# Side-chain requirements of a minibinder against a Bacillaceae sporulation protein

The starting design was a helical minibinder of 93 residues, modelled with its second and fourth helices against a sporulation protein from Bacillaceae. The target sequence may represent a single domain of that protein.

Target sequence: MRTIDSTLNYLRESLVNHRDNDMTKQIEDKLQTNDFRNEEEFVKSLDQEEIEYLDSVVEQELNYARNAEDDVRVKQLREIYALLF

Starting design: SKAKEIGEFAEEQLKKFIKKKEDDKEALNKVFKQIKDQASDAENDEEKIEMLKAIIEVVDKYIDQLPPEAKKFAKKFKKKLERALDVLEDRLQ

Predicted complex (target, then binder):
């Protein structure tokens, strides 16, 4: 079921912080029910509304990670952030 | 090169959009999606960097000729391309 991709695991962790939004639950469900090989495959599955929402979430989570000086998390989240256009 | 090809494609598509004289960001979004799909043909990070730079160069060339809503949308697209470039360039260091 779940693909072992370090970047997608960091994304899954980040999404936990945003579960008050139905779009987050929609994206989490997609990650849970699909077997994406990597973050590029995952992003290709998103529509424009999902991309714009996820861009805002990842931007917030990058700011949190930078403030916490969590360099590994920053590096991982930047990998997906670069694909959200 | 793929960077030259995507730059020529982007330029052709933006000229066509401007000729229509429509402030239709949905139509421009479709153009940007085609450009983005072609950028997926990159075989490595170095090639993708050159392709994204070529796209940005073309967007800059025509952005002042875009009608107001299309221009706002193109500025957002350019900003996202620059973010992608930052990540890719850091990866090569």
């Amino acid at each position: 079921m779940r693909t072992i991709d370090s970047t997608l695991n960091y994304l899954r962790e980040s999404l936990v912080n945003h579960r008050d939004n139905d779009m987050t639950k929609q994206i989490e469900d997609k990650l849970q029910t699909n077997d994406f090989r990597n973050e590029e495959e995952f992003v290709k599955s998103l529509d424009q509304e999902e991309i714009e929402y996820l861009d805002s979430v990842v931007e917030q989570e990058l700011n949190y990670a930078r403030n916490a000086e969590d360099d590994v998390r920053v590096k991982q989240l930047r990998e997906i952030y670069a694909l959200l256009f | 090169s793929k960077a030259k090809e995507i730059g020529e494609f982007a330029e052709e598509q933006l000229k066509k959009f401007i000729k229509k004289k429509e402030d239709d960001k949905e139509a421009l979004n479709k153009v940007f999606k085609q450009i983005k799909d072609q950028a997926s043909d990159a075989e490595n990070d170095e090639e993708k960097i050159e392709m994204l730079k070529a796209i940005i160069e073309v967007v800059d060339k025509y952005i002042d000729q875009l009608p107001p809503e299309a221009k706002k949308f193109a500025k957002k697209f350019k900003k996202k391309l620059e973010r992608a470039l930052d990540v890719l360039e850091d990866r090569l260091q």

Helix 4 supplied most of the initial interface. Its F77, K80, L81 and A84 gathered around the target's terminal residue, F85, which K36 also reached from helix 2. Further along, binder V87 rested on target R78 and A82, while binder R83, D90 and R91 formed salt bridges with target D55, R78 and E79, respectively. All structures and outcomes described here are computed predictions, and none has been checked by experiment. Each edit was made on the best design so far, termed the baseline, and compared with it.

## Helix 4 near the target's C-terminus

The first trial, F73→R, improved predicted binding and was carried forward. The phenylalanine had made no consistent contact with the target, and the arginine only grazed target Q48 and F85, although binder S40 gained a hydrogen bond to target K44. A positive charge may have suited this acidic region of the target, but the direct contacts explained little.

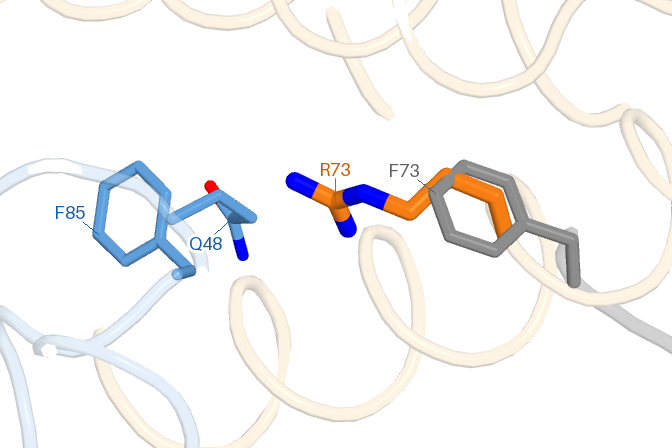
F73→R beside target Q48 and F85, with the old side chain in gray, the new one in orange and target residues in blue. Each close-up shows one of several predicted models, with close polar atoms joined by dashes; some don't hold up in repeat predictions, and the text doesn't count them.

At the same position, R73→L came out behind in the prediction, so arginine stayed. Leucine found no lasting partner, binder N29 lost its contact with target Q48, and hydrogen bonds from binder S40 to target K44 and from binder K36 to the backbone of target L83 disappeared. Both hydrophobic residues thus trailed arginine, suggesting a preference for a polar or charged side chain.

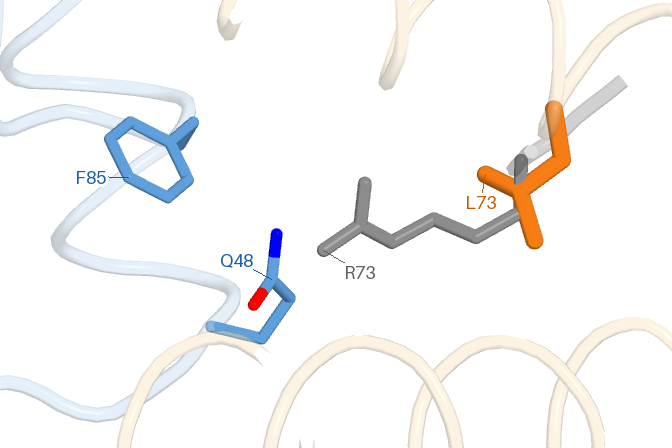
R73→L, shown with target Q48 and F85.

With K80→I, predicted affinity increased greatly, and the variant became the baseline. Lysine had lain against target F85 and hydrogen-bonded to the backbone of target L84, whereas isoleucine packed against target E52 and D55. On helix 2, binder F32 now met target Q48, and binder K33 bonded to the backbone of target K44 and L46. These gains apparently outweighed the loss of backbone hydrogen bonds from binder K36 and of a salt bridge between binder K48 and target E40. The branched hydrocarbon probably fitted against the carbon portions of the two acidic side chains, which can offer a packing surface despite their charge.

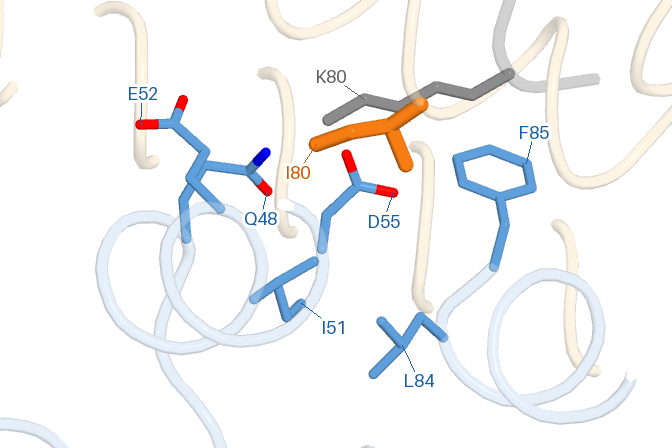
K80→I among target Q48, I51, E52, D55, L84 and F85.

## Polar contacts on helices 2 and 4

The helix 4 edit R83→K left predicted binding essentially unchanged and was not adopted. Arginine had formed salt bridges with target D55 and E59 while lying against both and against target Y81. Lysine preserved the bridges and the tyrosine contact, so either long, positive side chain seemed adequate.

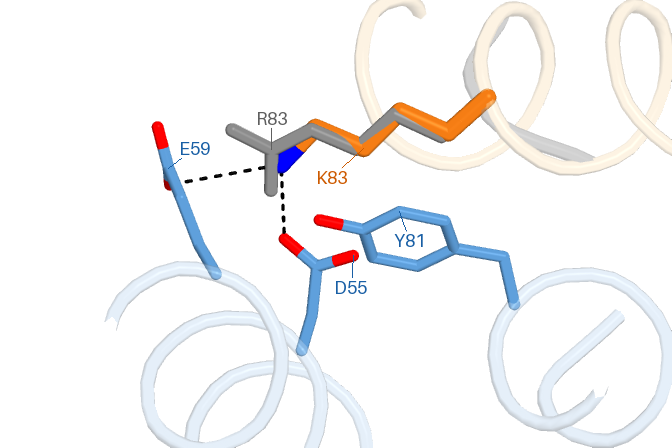
R83→K facing target D55, E59 and Y81.

On helix 2, S40→G made little difference to the prediction, and serine was retained. Glycine gave up the serine's hydrogen bonds to target E40 and K44, while the neighbouring binder D41 gained a salt bridge with that lysine. Either the hydroxyl contributed little or the new pairing compensated for it.

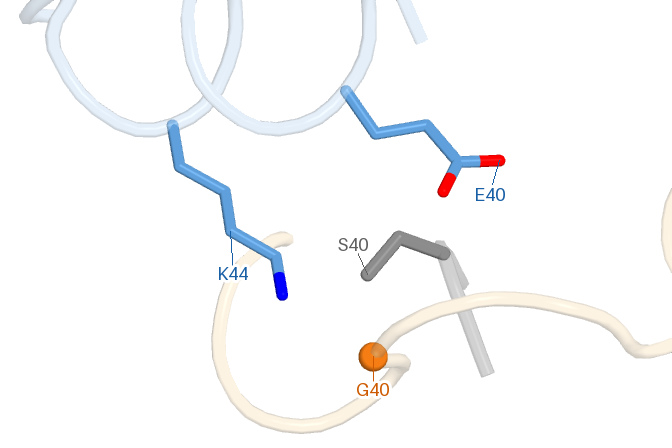
S40→G next to target E40 and K44.

Near the end of helix 4, R91→I had a negative predicted effect and was set aside. The salt bridge with target E79 was lost, and isoleucine merely brushed target R2. A new bridge between binder D45 and target R2 did not appear to make up for the missing charge pair.

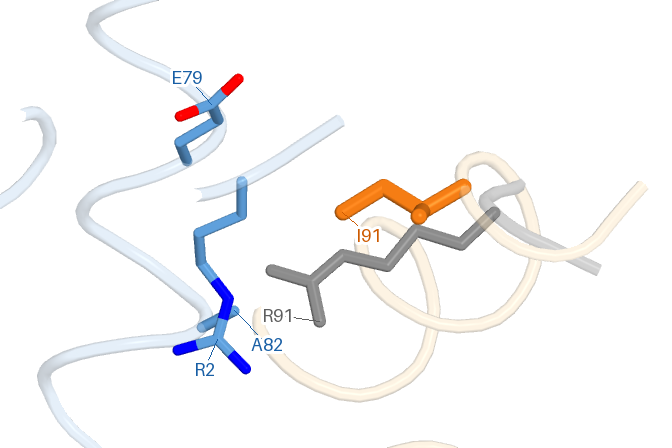
R91→I with target R2, E79 and A82.

The next trial, R83→Y, came out far behind the baseline in the prediction. Tyrosine still packed against target Y81 and offered target E59 a hydrogen bond, but the salt bridges to target D55 and E59 were gone. Since lysine had been tolerated, loss of the positive charge was the likeliest cause.

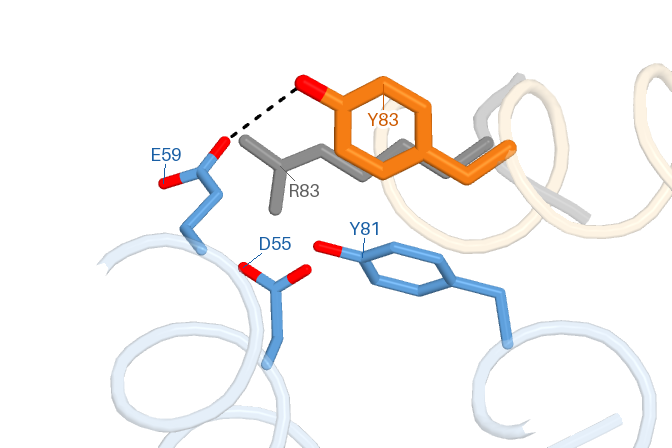
R83→Y alongside target D55, E59 and Y81.

## Packing across the binding face

Predicted affinity decreased sharply with I80→Q, and isoleucine was kept. Glutamine lay against target F85, much as the original lysine had, instead of against target E52 and D55. Binder F32, K36 and A39 also lost packing contacts. A flexible, polar side chain seemed unable to hold the arrangement that isoleucine supported.

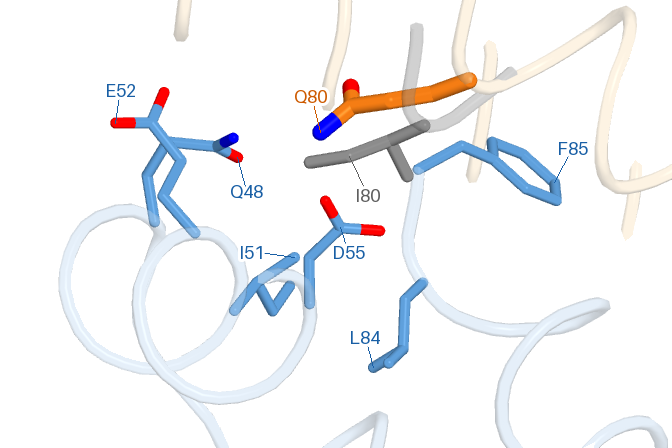
I80→Q among target Q48, I51, E52, D55, L84 and F85.

The edit S40→V greatly reduced predicted binding and was discarded. The complex could not be modelled reliably, so what replaced the serine's bonds to target E40 and K44 was unknown. Glycine had lost those bonds without penalty, which pointed tentatively to the bulk of the branched valine as the problem.

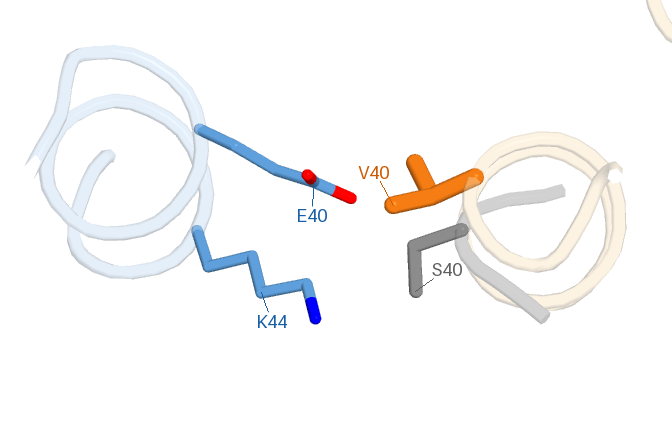
S40→V, shown with target E40 and K44.

Earlier in helix 2, F32→L was about neutral in the prediction, leaving the baseline as it was. Leucine packed against target Q48 as phenylalanine had, although binder K36 lost its contact with target L84. The aromatic ring therefore appeared dispensable when another sizeable hydrophobic group took its place.

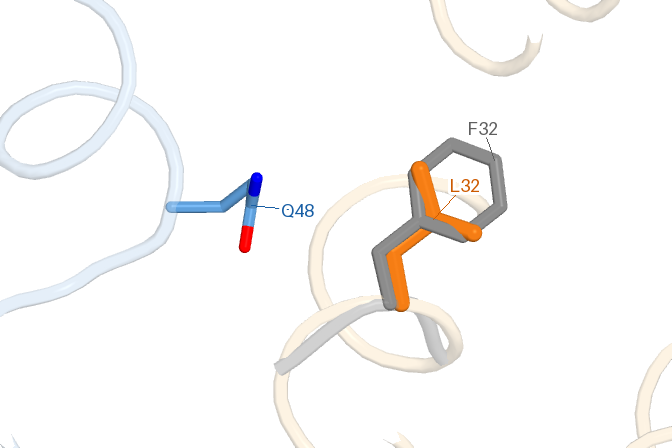
F32→L beside target Q48.

In helix 4, L81→A had a positive predicted effect and joined R73 and I80 in the baseline. Alanine, like leucine, touched target F85. Binder A84 regained contact with that residue, while binder K48 ceased to pack against it. The smaller side chain may have let the target's ring settle more comfortably against helix 4.

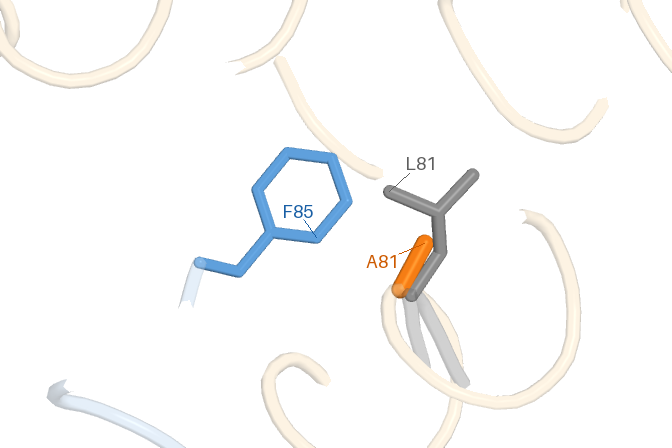
L81→A next to target F85.

The adjacent edit, I80→G, was expected to hurt binding severely and was not retained. Packing against target E52 and D55 gave way to glancing contact with target A82 and F85, and the binder shifted on the target. Binder F32 and K33 lost contacts, while binder K36 and K48 recovered polar interactions seen when position 80 was lysine. This partial reversion supported the inference that isoleucine determined how the binder sat.

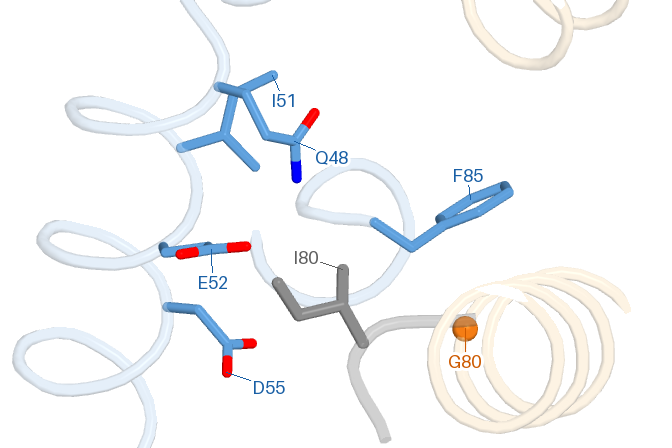
I80→G among target Q48, I51, E52, D55 and F85.

## Charged contacts and the surrounding scaffold

Predicted binding held roughly steady with D86→E, so aspartate remained on helix 4. Its salt bridge with target R78 dwindled to a marginal contact with the longer glutamate. That bridge seemed to matter little, perhaps because binder D90 could pair with the same arginine.

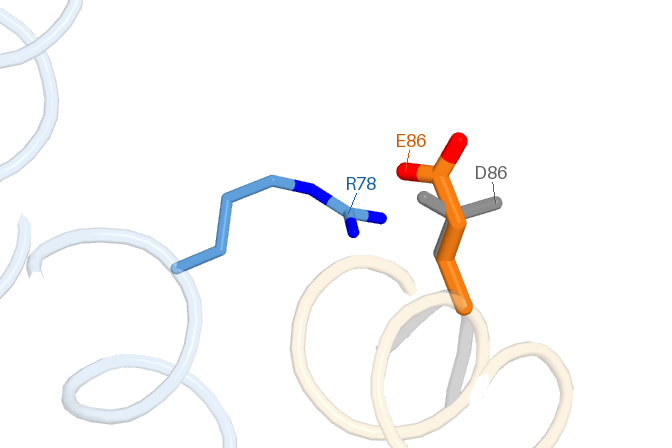
D86→E facing target R78.

At the start of helix 4, P68→E finished about level with the baseline in the prediction and was not taken up. Neither proline nor glutamate engaged the target consistently. A salt bridge appeared between binder K25 and target E49, without evident benefit.

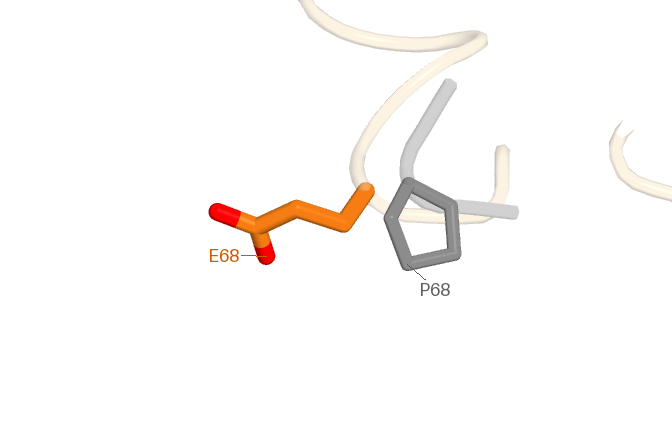
P68→E, with no target residue near enough to be drawn.

On helix 3, K48→Q caused a large decrease in predicted affinity, and lysine was kept. It had hydrogen-bonded to the backbone of target F85, but the glutamine variant gave no dependable placement from which to read contacts. Because F85 ends the modelled target chain, the lysine's charge may have complemented the terminal carboxylate, although this explanation remained uncertain.

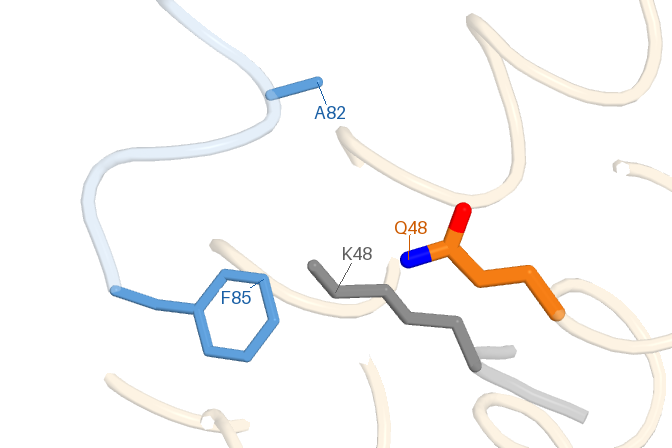
Binder K48→Q with target A82 and F85.

The helix 1 edit I6→V had no appreciable predicted effect and was left out. Neither side chain made regular contact with the target, although binder K48 resumed packing against target F85. The scaffold appeared to tolerate this small trim.

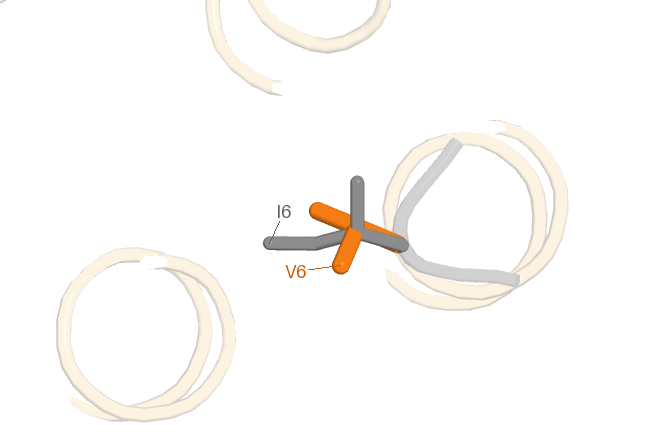
I6→V, with no target residue within drawing range.

Back on helix 4, R83→I reduced predicted binding substantially, and arginine was retained. Isoleucine kept the contact with target Y81 but could not form salt bridges with target D55 and E59. Binder K79 picked up target E59, while binder F32, S40 and K76 lost packing contacts. As with tyrosine, touching the target's ring seemed insufficient without a positive charge at this position.

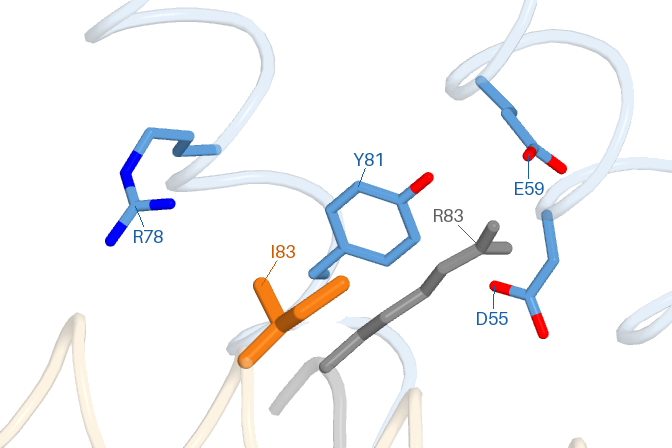
R83→I alongside target D55, E59, R78 and Y81.

## The interface as a whole

The best design of the series combined F73→R, K80→I and L81→A. It came out far ahead of the start in the prediction, and its interface was modelled with confidence.

Final design: SKAKEIGEFAEEQLKKFIKKKEDDKEALNKVFKQIKDQASDAENDEEKIEMLKAIIEVVDKYIDQLPPEAKKRAKKFKKIAERALDVLEDRLQ

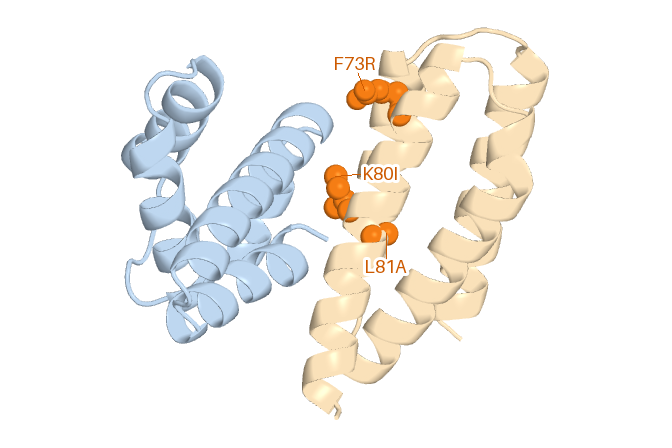
The final complex, with the target in pale blue, the binder in pale orange and side chains that differ from the start as orange spheres.

The predictions favored a binder that enclosed target F85 in a largely hydrophobic pocket, lined here by binder K36, A39, L52, I55, F77, A81 and A84. Alanine was preferred to leucine at binder position 81, and lysine was strongly preferred to glutamine at position 48, where it bonded to the target's terminal backbone. Beside the pocket, binder position 80 called for hydrophobic packing against target E52 and D55, with isoleucine far ahead of lysine, glutamine and glycine.

Around this centre, the predictions favored positive charges opposite the target's acidic residues: arginine or lysine at binder position 83 for target D55 and E59, arginine at 91 for target E79, and arginine at 73, which paired with target E52 in the final model. Binder positions 6, 32, 68 and 86 tolerated the substitutions tried. The changes to avoid, as modelled, were neutral replacements at binder positions 48, 73, 83 and 91, a polar residue or glycine at 80, and a branched residue such as valine at 40, where the smaller serine and glycine were both accommodated.